Substitutions in a minibinder against an RrF2 family regulator

The target is an RrF2 family transcriptional regulator from Frisingicoccus sp.

Target sequence: MLITKEIDYSLRMLSALASGEQMTMGDICSHEWVPQQFGYKILKKLAKAGMVDITRGNGGGCRICCDLGQVTLYELVQAMGSETRISACMEAGYKCSRRQQNHNCCVIHNNLTDIQRVLEDELKKHTLGGLIGI

Starting binder sequence: SLLDYSYDEIMFMKVDIEEATLDAMVESGKYSKKEADALEIPVFDSISAAMDAELARLRAEKANQ

Here is the predicted structure of the unmutated complex.
Amino acid sequence: MLITKEIDYSLRMLSALASGEQMTMGDICSHEWVPQQFGYKILKKLAKAGMVDITRGNGGGCRICCDLGQVTLYELVQAMGSETRISACMEAGYKCSRRQQNHNCCVIHNNLTDIQRVLEDELKKHTLGGLIGI
Amino acid sequence: SLLDYSYDEIMFMKVDIEEATLDAMVESGKYSKKEADALEIPVFDSISAAMDAELARLRAEKANQ
Repeated sequence: MLITKEIDYSLRMLSALASGEQMTMGDICSHEWVPQQFGYKILKKLAKAGMVDITRGNGGGCRICCDLGQVTLYELVQAMGSETRISACMEAGYKCSRRQQNHNCCVIHNNLTDIQRVLEDELKKHTLGGLIGI
Repeated sequence: SLLDYSYDEIMFMKVDIEEATLDAMVESGKYSKKEADALEIPVFDSISAAMDAELARLRAEKANQ
């Protein structure tokens, strides 16, 4: 699924952080009805992608550290590691028996590659700020 | 000691151990990525219970000092 539950939760959590104020991770998850185990996994991925800054320990928390008006849905999907490929044959290193027997010539693969590009381009058109209404 | 860590730090530790466990399940060849992902909640719950039990044991030990 392209827009997973993890993507949905991450958009909610970024919405809570949009003011720029520091929040605890428990408060973010509580305010947005995100299960804590998923919330902590998502915050770790967001921090790795440079979208939030996490200060650990007592008195710590989480703060937005990107421009939501510039970061795209494509970048969020990549940060969450979500599958964007519409077919297994879009994967590098996929061994397709039809292509192997046809000297790596496959019209279906070529047409699906064009569709894949259109989907990725559409994900790049939408900023996270636009999606969460800021 | 686990008693020296905040709630958030303990939660990140639980998530890290769960991820490592799921990765090891796939690397063993016994589970596909999809099969391991389907076990995420029970694996997390098992790790969480074990860590919470250890925290409870450490608190009881400290209270008897």

All structures and binding outcomes here are computed predictions, untested by experiment.

Candidate 1, D8->H/E40->R/F44->Y, reduces predicted affinity relative to the starting design. Originally, binder D8 hydrogen-bonds to target Y40, binder E40 forms a salt bridge with target K41, and binder F44 rests on target Q37. The variant has no reliable pose, but arginine beside that lysine plausibly turns attraction into repulsion.

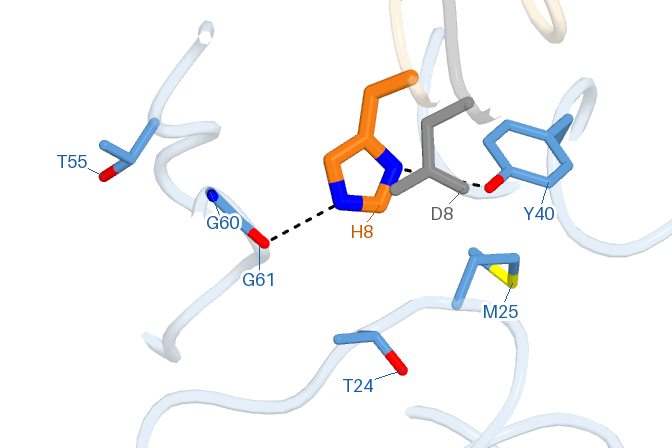
D8->H near target M25, Y40 and T55, with the old side chain gray, the new one orange and target residues blue. Throughout, dashed lines are the polar contacts of just the one model drawn; the text follows the consensus of the predictions, so the two can differ.

One would expect candidate 2, Y7->N/D8->M/E9->T, to bind more weakly than the starting design. Binder Y7 and D8 originally hydrogen-bond to target Q36 and Y40. The new contacts are uncertain, though asparagine may fall short and methionine is a poor hydrogen-bond partner.

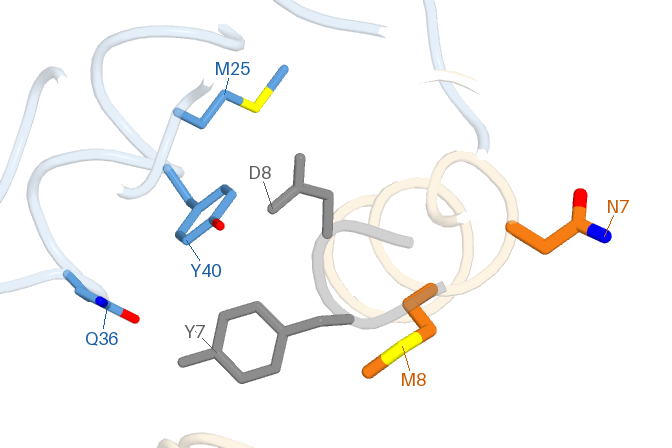
Y7->N/D8->M overlaid on the earlier pose, beside target M25, Q36 and Y40.

Candidate 3, Y7->E/F12->M/V15->A/E18->Q, is likely detrimental to binding. It alters binder F12, which lies against target Y40, I54 and R56, along with residues touching target Q36 and K41. Without a dependable model, the loss cannot be assigned to any one substitution.

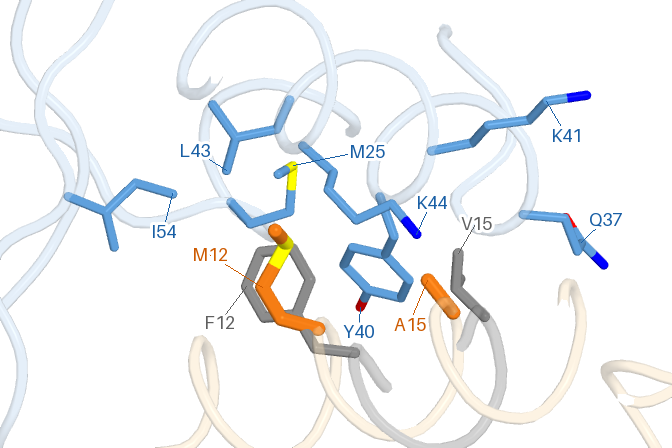
F12->M/V15->A near target Y40, K41 and I54.

With candidate 4, S6->N/E9->R/M11->G/E19->Q, predicted binding goes down. Glycine removes the side chain that binder M11 sets against target Y40 and may loosen the first helix, while glutamine cannot keep the salt bridge to target K44. How this variant docks is unclear.

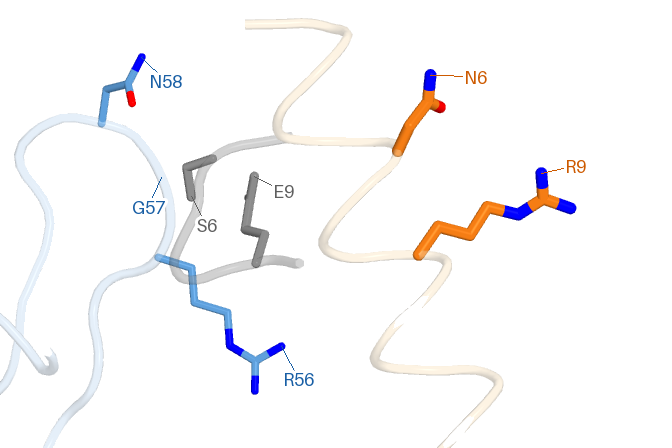
S6->N/E9->R overlaid on the earlier pose, beside target R56, G57 and N58.

Candidate 5, D8->P/F12->W/D16->R/E19->L, is predicted to underperform the starting design. Binder D16 and E19 both pair with target K44. No trustworthy pose emerges, but replacing these acids with a positive and a nonpolar side chain probably suits that lysine poorly.

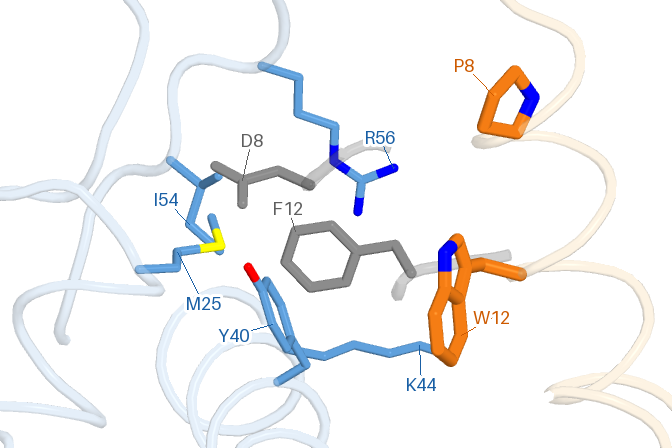
D8->P/F12->W overlaid on the earlier pose, beside target Y40, I54 and R56.

After E9->K/E18->K/D45->S, candidate 6, modelled affinity is reduced. Of these three binder acids, only E18 has a salt bridge, to target K41. The variant's placement is unresolved, and its shift toward positive charge may be unwelcome at this lysine-rich site.

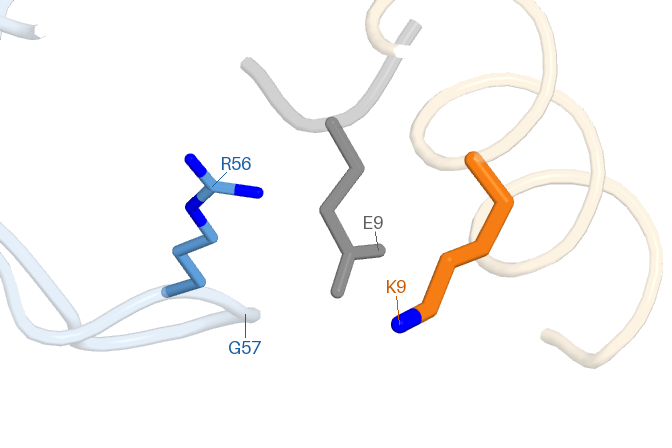
E9->K overlaid on the earlier pose, beside target R56 and G57.

Candidate 7, Y7->F/D8->L/F12->G, is expected to bind less tightly. It removes the groups that hydrogen-bond to target Q36 and Y40, plus the ring covering target Y40 and I54. Glycine could leave a gap, although the model is too uncertain to show one.

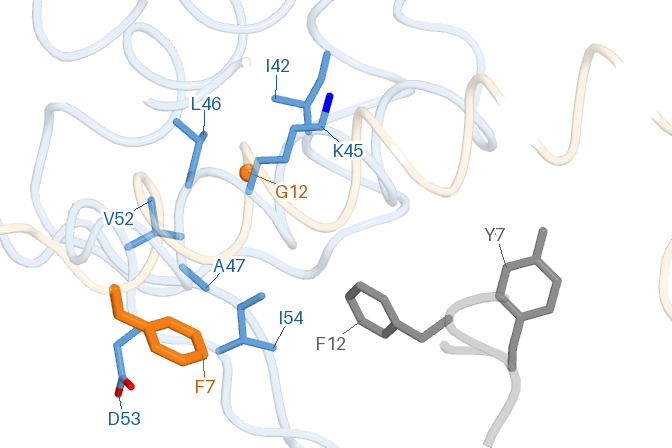
Y7->F/F12->G overlaid on the earlier pose, with target K45, V52 and I54.

Candidate 8, D8->H/E9->K/F12->L/E18->K, probably harms binding, according to the prediction. It reverses the charge facing target K41 and changes two residues lying on target Y40. With no convincing pose, repulsion and poorer packing both remain possible explanations.

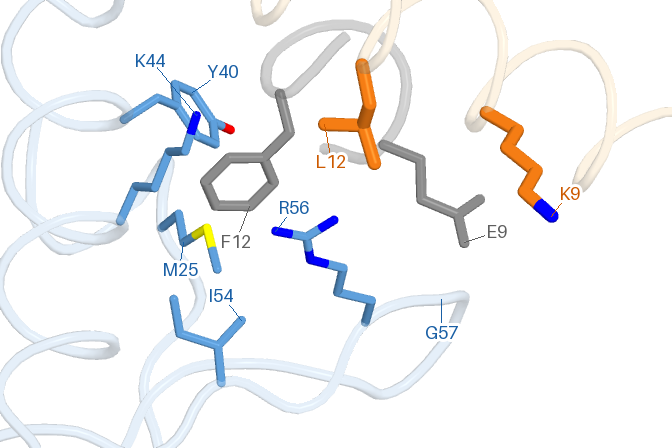
E9->K/F12->L overlaid on the earlier pose, beside target Y40, I54 and R56.

With candidate 9, D8->Y/M11->R/F44->P, computed binding falls. Binder D8 and M11 originally sit against target Y40, and binder F44 against target Q37. The new arrangement is unknown, but proline gives up the aromatic surface and may distort the second helix.

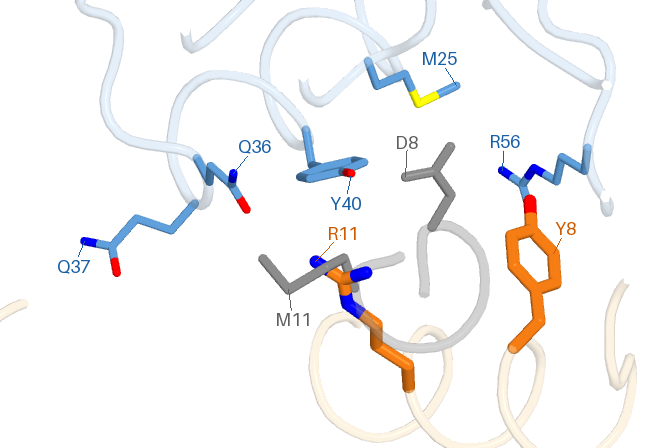
D8->Y/M11->R overlaid on the earlier pose, beside target Q36, Q37 and Y40.

Candidate 10, Y5->F/D8->K/A60->E/K62->E, trails the starting design in predicted binding. Among these binder residues, only D8 has a steady contact, with target Y40. That makes it a suspect, although the substitution is not isolated and the variant cannot be placed reliably.

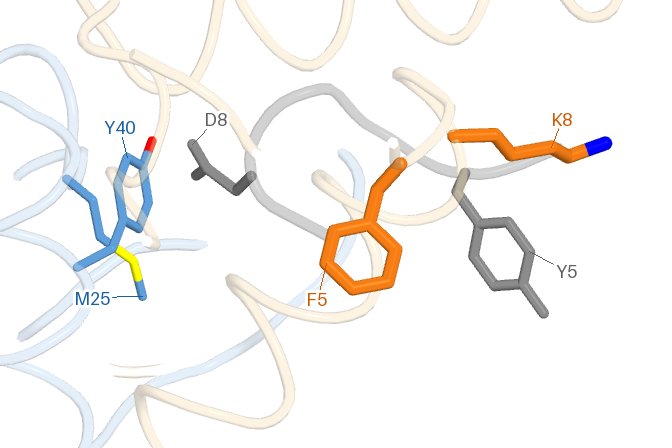
Y5->F/D8->K overlaid on the earlier pose, beside target M25 and Y40.

For candidate 11, M11->V/V15->S/F44->N, predicted affinity is lower. The original side chains provide nonpolar packing against target Y40, K41 and Q37, respectively. Smaller or more polar replacements presumably cover this surface less well, though their contacts are undetermined.

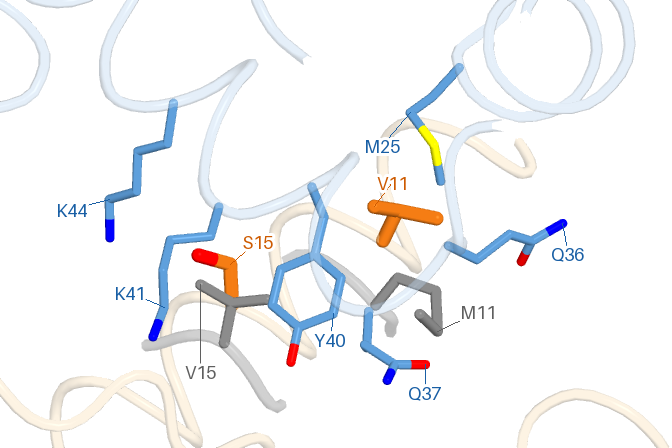
M11->V/V15->S near target Q37, Y40 and K41.

One would expect candidate 12, D16->T/E18->K/E19->Q, to hold the target more weakly. It removes the first helix's salt bridges to target K41 and K44. Lost charge pairing is a reasonable inference, with no firm pose to confirm it.

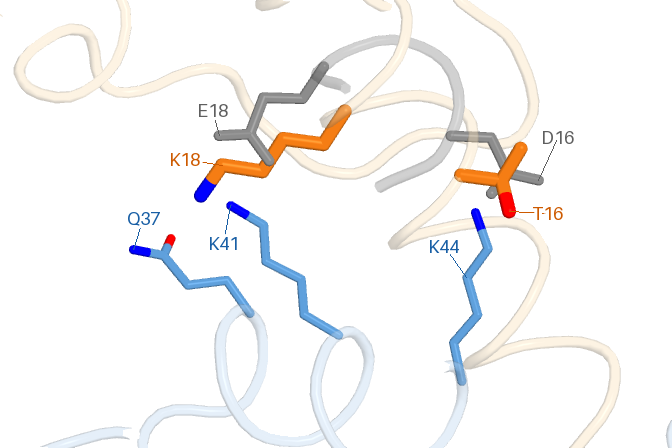
D16->T/E18->K overlaid on the earlier pose, beside target Q37, K41 and K44.

Candidate 13, M11->Y/D16->E/D45->E, is predicted to be detrimental to binding. Charge is preserved, but the side chain on target Y40 becomes bulkier and the acid facing target K44 longer. The pose is doubtful and the contacts offer no clear explanation. The starting design remains the best design so far.

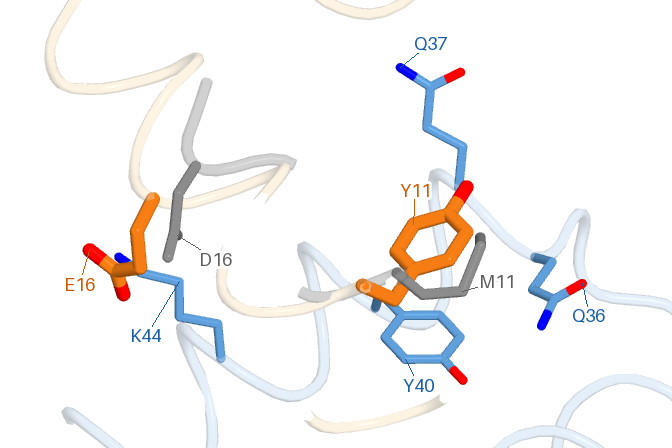
M11->Y/D16->E near target Q36, Y40 and K44.

With candidate 14, F12->M/S32->T/E40->W/A60->E, predicted binding goes up. Where binder F12 touched target Y40, I54 and R56, the flexible methionine meets target M25, Y40 and K44. Binder W40 gives up a salt bridge but spreads over target Q37, F38 and K41, suggesting that broader packing can repay a lost charge pair. Binder D8 gains hydrogen bonds to the target backbone at M25 and G26, and binder E9 gains one at target G57.

Binder T32 and E60 make no lasting target contact. Since F12->M also appears in candidate 3, it does not guarantee a gain, and no substitution can take sole credit. All four carry forward in the best design so far.

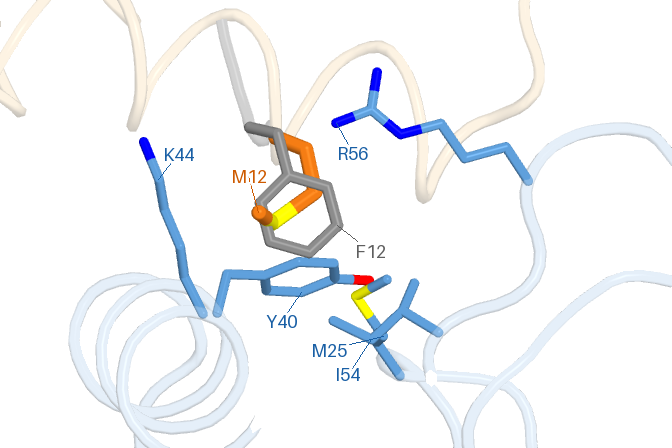
F12->M among target M25, Y40, K44, I54 and R56.

Candidate 15, E9->D/M11->I/E19->S/F44->Q, is predicted to underperform candidate 14 by a wide margin. Serine cannot reproduce the salt bridges from binder E19 to target K41 and K44, and aspartate may not reach the backbone of target G57. Packing on target Q36, Q37 and Y40 could suffer too, but the variant has no settled pose.

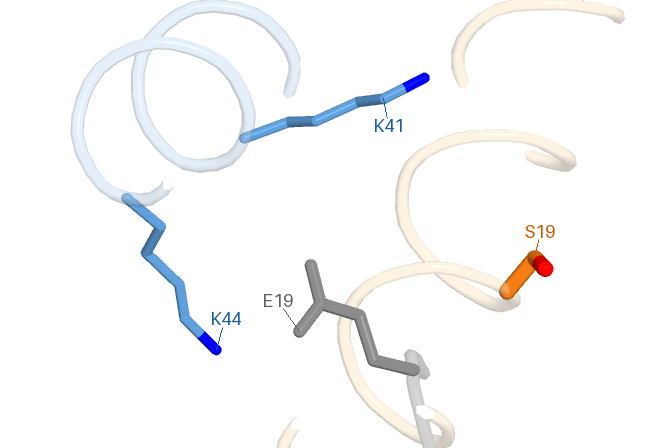
E19->S near target K41 and K44.

After Y7->D/V15->L/E18->A/I41->G, candidate 16, modelled affinity is sharply reduced from that of candidate 14. The replaced residues contact target Q36, F38, Y40 and K41. The new geometry is uncertain, but leucine may crowd target Y40, and glycine removes the side chain that binder I41 lays on target F38.

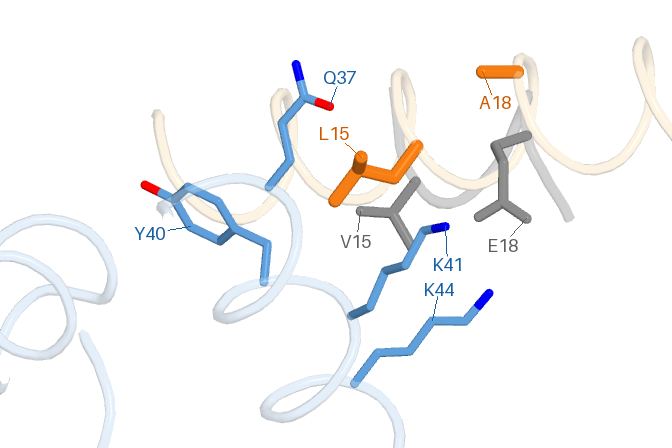
V15->L/E18->A near target Q37, Y40, K41 and K44.

One would expect candidate 17, V15->A/E18->A/A56->E, to bind far more tightly than candidate 14. Binder A15 still touches target Y40 but no longer target K41, binder A18 loses the salt bridge to that lysine, and binder E56 has no steady contact. The pose shifts: binder M12 reaches target L43, while binder E9 settles against target G57 and hydrogen-bonds to the backbone of target N58. Binder D8 loses its bonds to the target backbone.

Smaller side chains may let the first helix seat better. Context evidently matters, because V15->A and E18->A each appear in an earlier losing combination. All three substitutions carry forward in the best design so far.

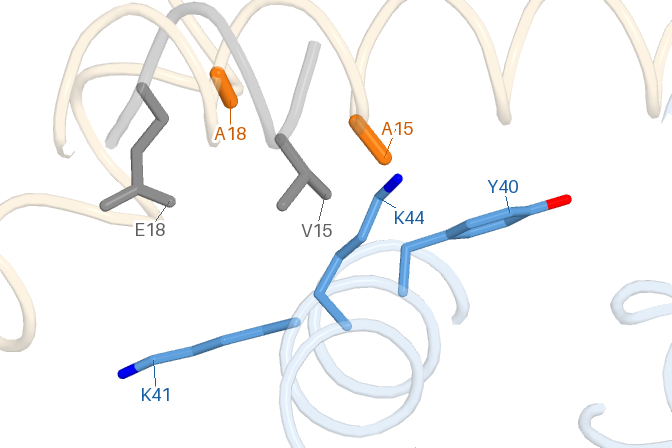
V15->A/E18->A near target Y40, K41 and K44.

Candidate 18, D8->V/E9->Q/D23->N/I41->Y, is predicted to be very detrimental to binding relative to candidate 17. It neutralizes three binder acids, including D23, which now pairs with target K48. Tyrosine may also fit poorly where binder I41 meets target Q37 and F38, though no credible pose is available to check.

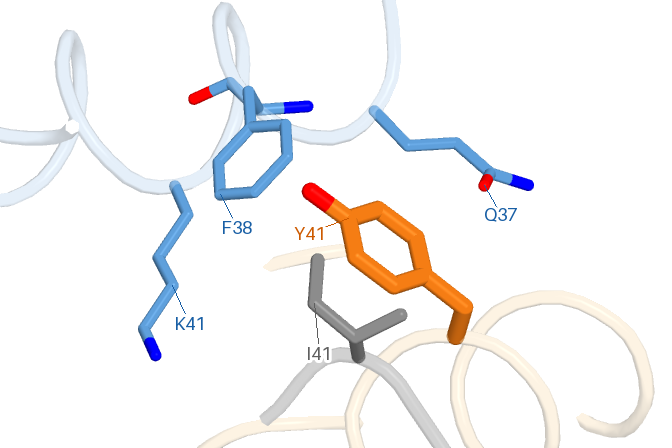
I41->Y near target Q37, F38 and K41.

With candidate 19, Y7->Q/W40->M/I41->Y/F44->N, predicted binding drops steeply from that of candidate 17. Binder Y7 only grazes target Q36, whereas binder W40, I41 and F44 together cover target Q37, F38, Y40 and K41. Disruption of this patch is a plausible cause, although the replacements cannot be positioned with confidence.

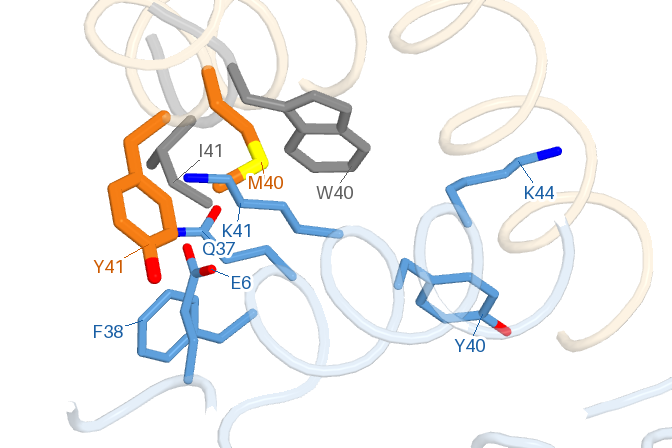
W40->M/I41->Y overlaid on the earlier pose, beside target Q37, F38, Y40 and K41.

The best design overall is candidate 17, which carries F12->M/V15->A/E18->A/S32->T/E40->W/A56->E/A60->E. Its interface is confidently modelled, and its predicted binding is far better than that of the starting design.

Final sequence: SLLDYSYDEIMMMKADIAEATLDAMVESGKYTKKEADALWIPVFDSISAAMDAELERLREEKANQ

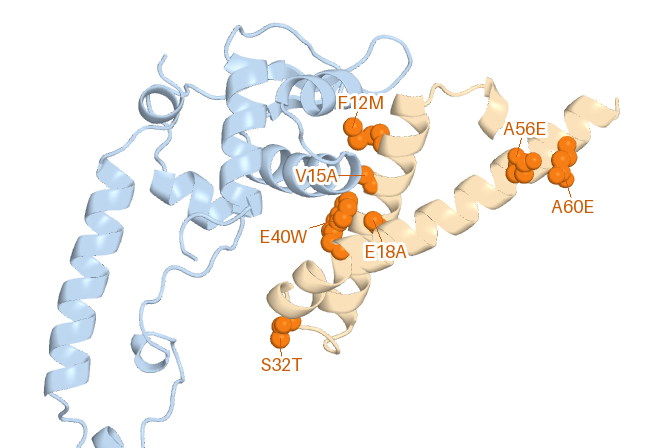
The final complex, with the target pale blue, the binder pale orange and side chains that differ from the start as orange spheres.

The predictions favor a binder that surrounds target Y40 with nonpolar side chains. On the binder's first helix, these are flexible M11 and M12, the latter also reaching target L43 and I54, and small A15, accompanied by alanine at position 18. On the second helix, large hydrophobic W40, I41 and F44 cover target Q37, F38, Y40 and K41.

Around this core, the predictions favor acids. Binder D16 pairs with target K44 and R56, binder E19 with target K44 and K48, and binder D23 with target K48. Binder D37 pairs with target K41 and K45 despite lying near target E6, and binder E9 holds the target loop at G57 and N58. Combinations that add positive charge to this face, remove the acids facing target K44, strip the second helix's hydrophobic patch, or put glycine or proline into the helices are predicted to bind worse. Because every candidate changes several residues, these preferences describe combinations rather than isolated effects.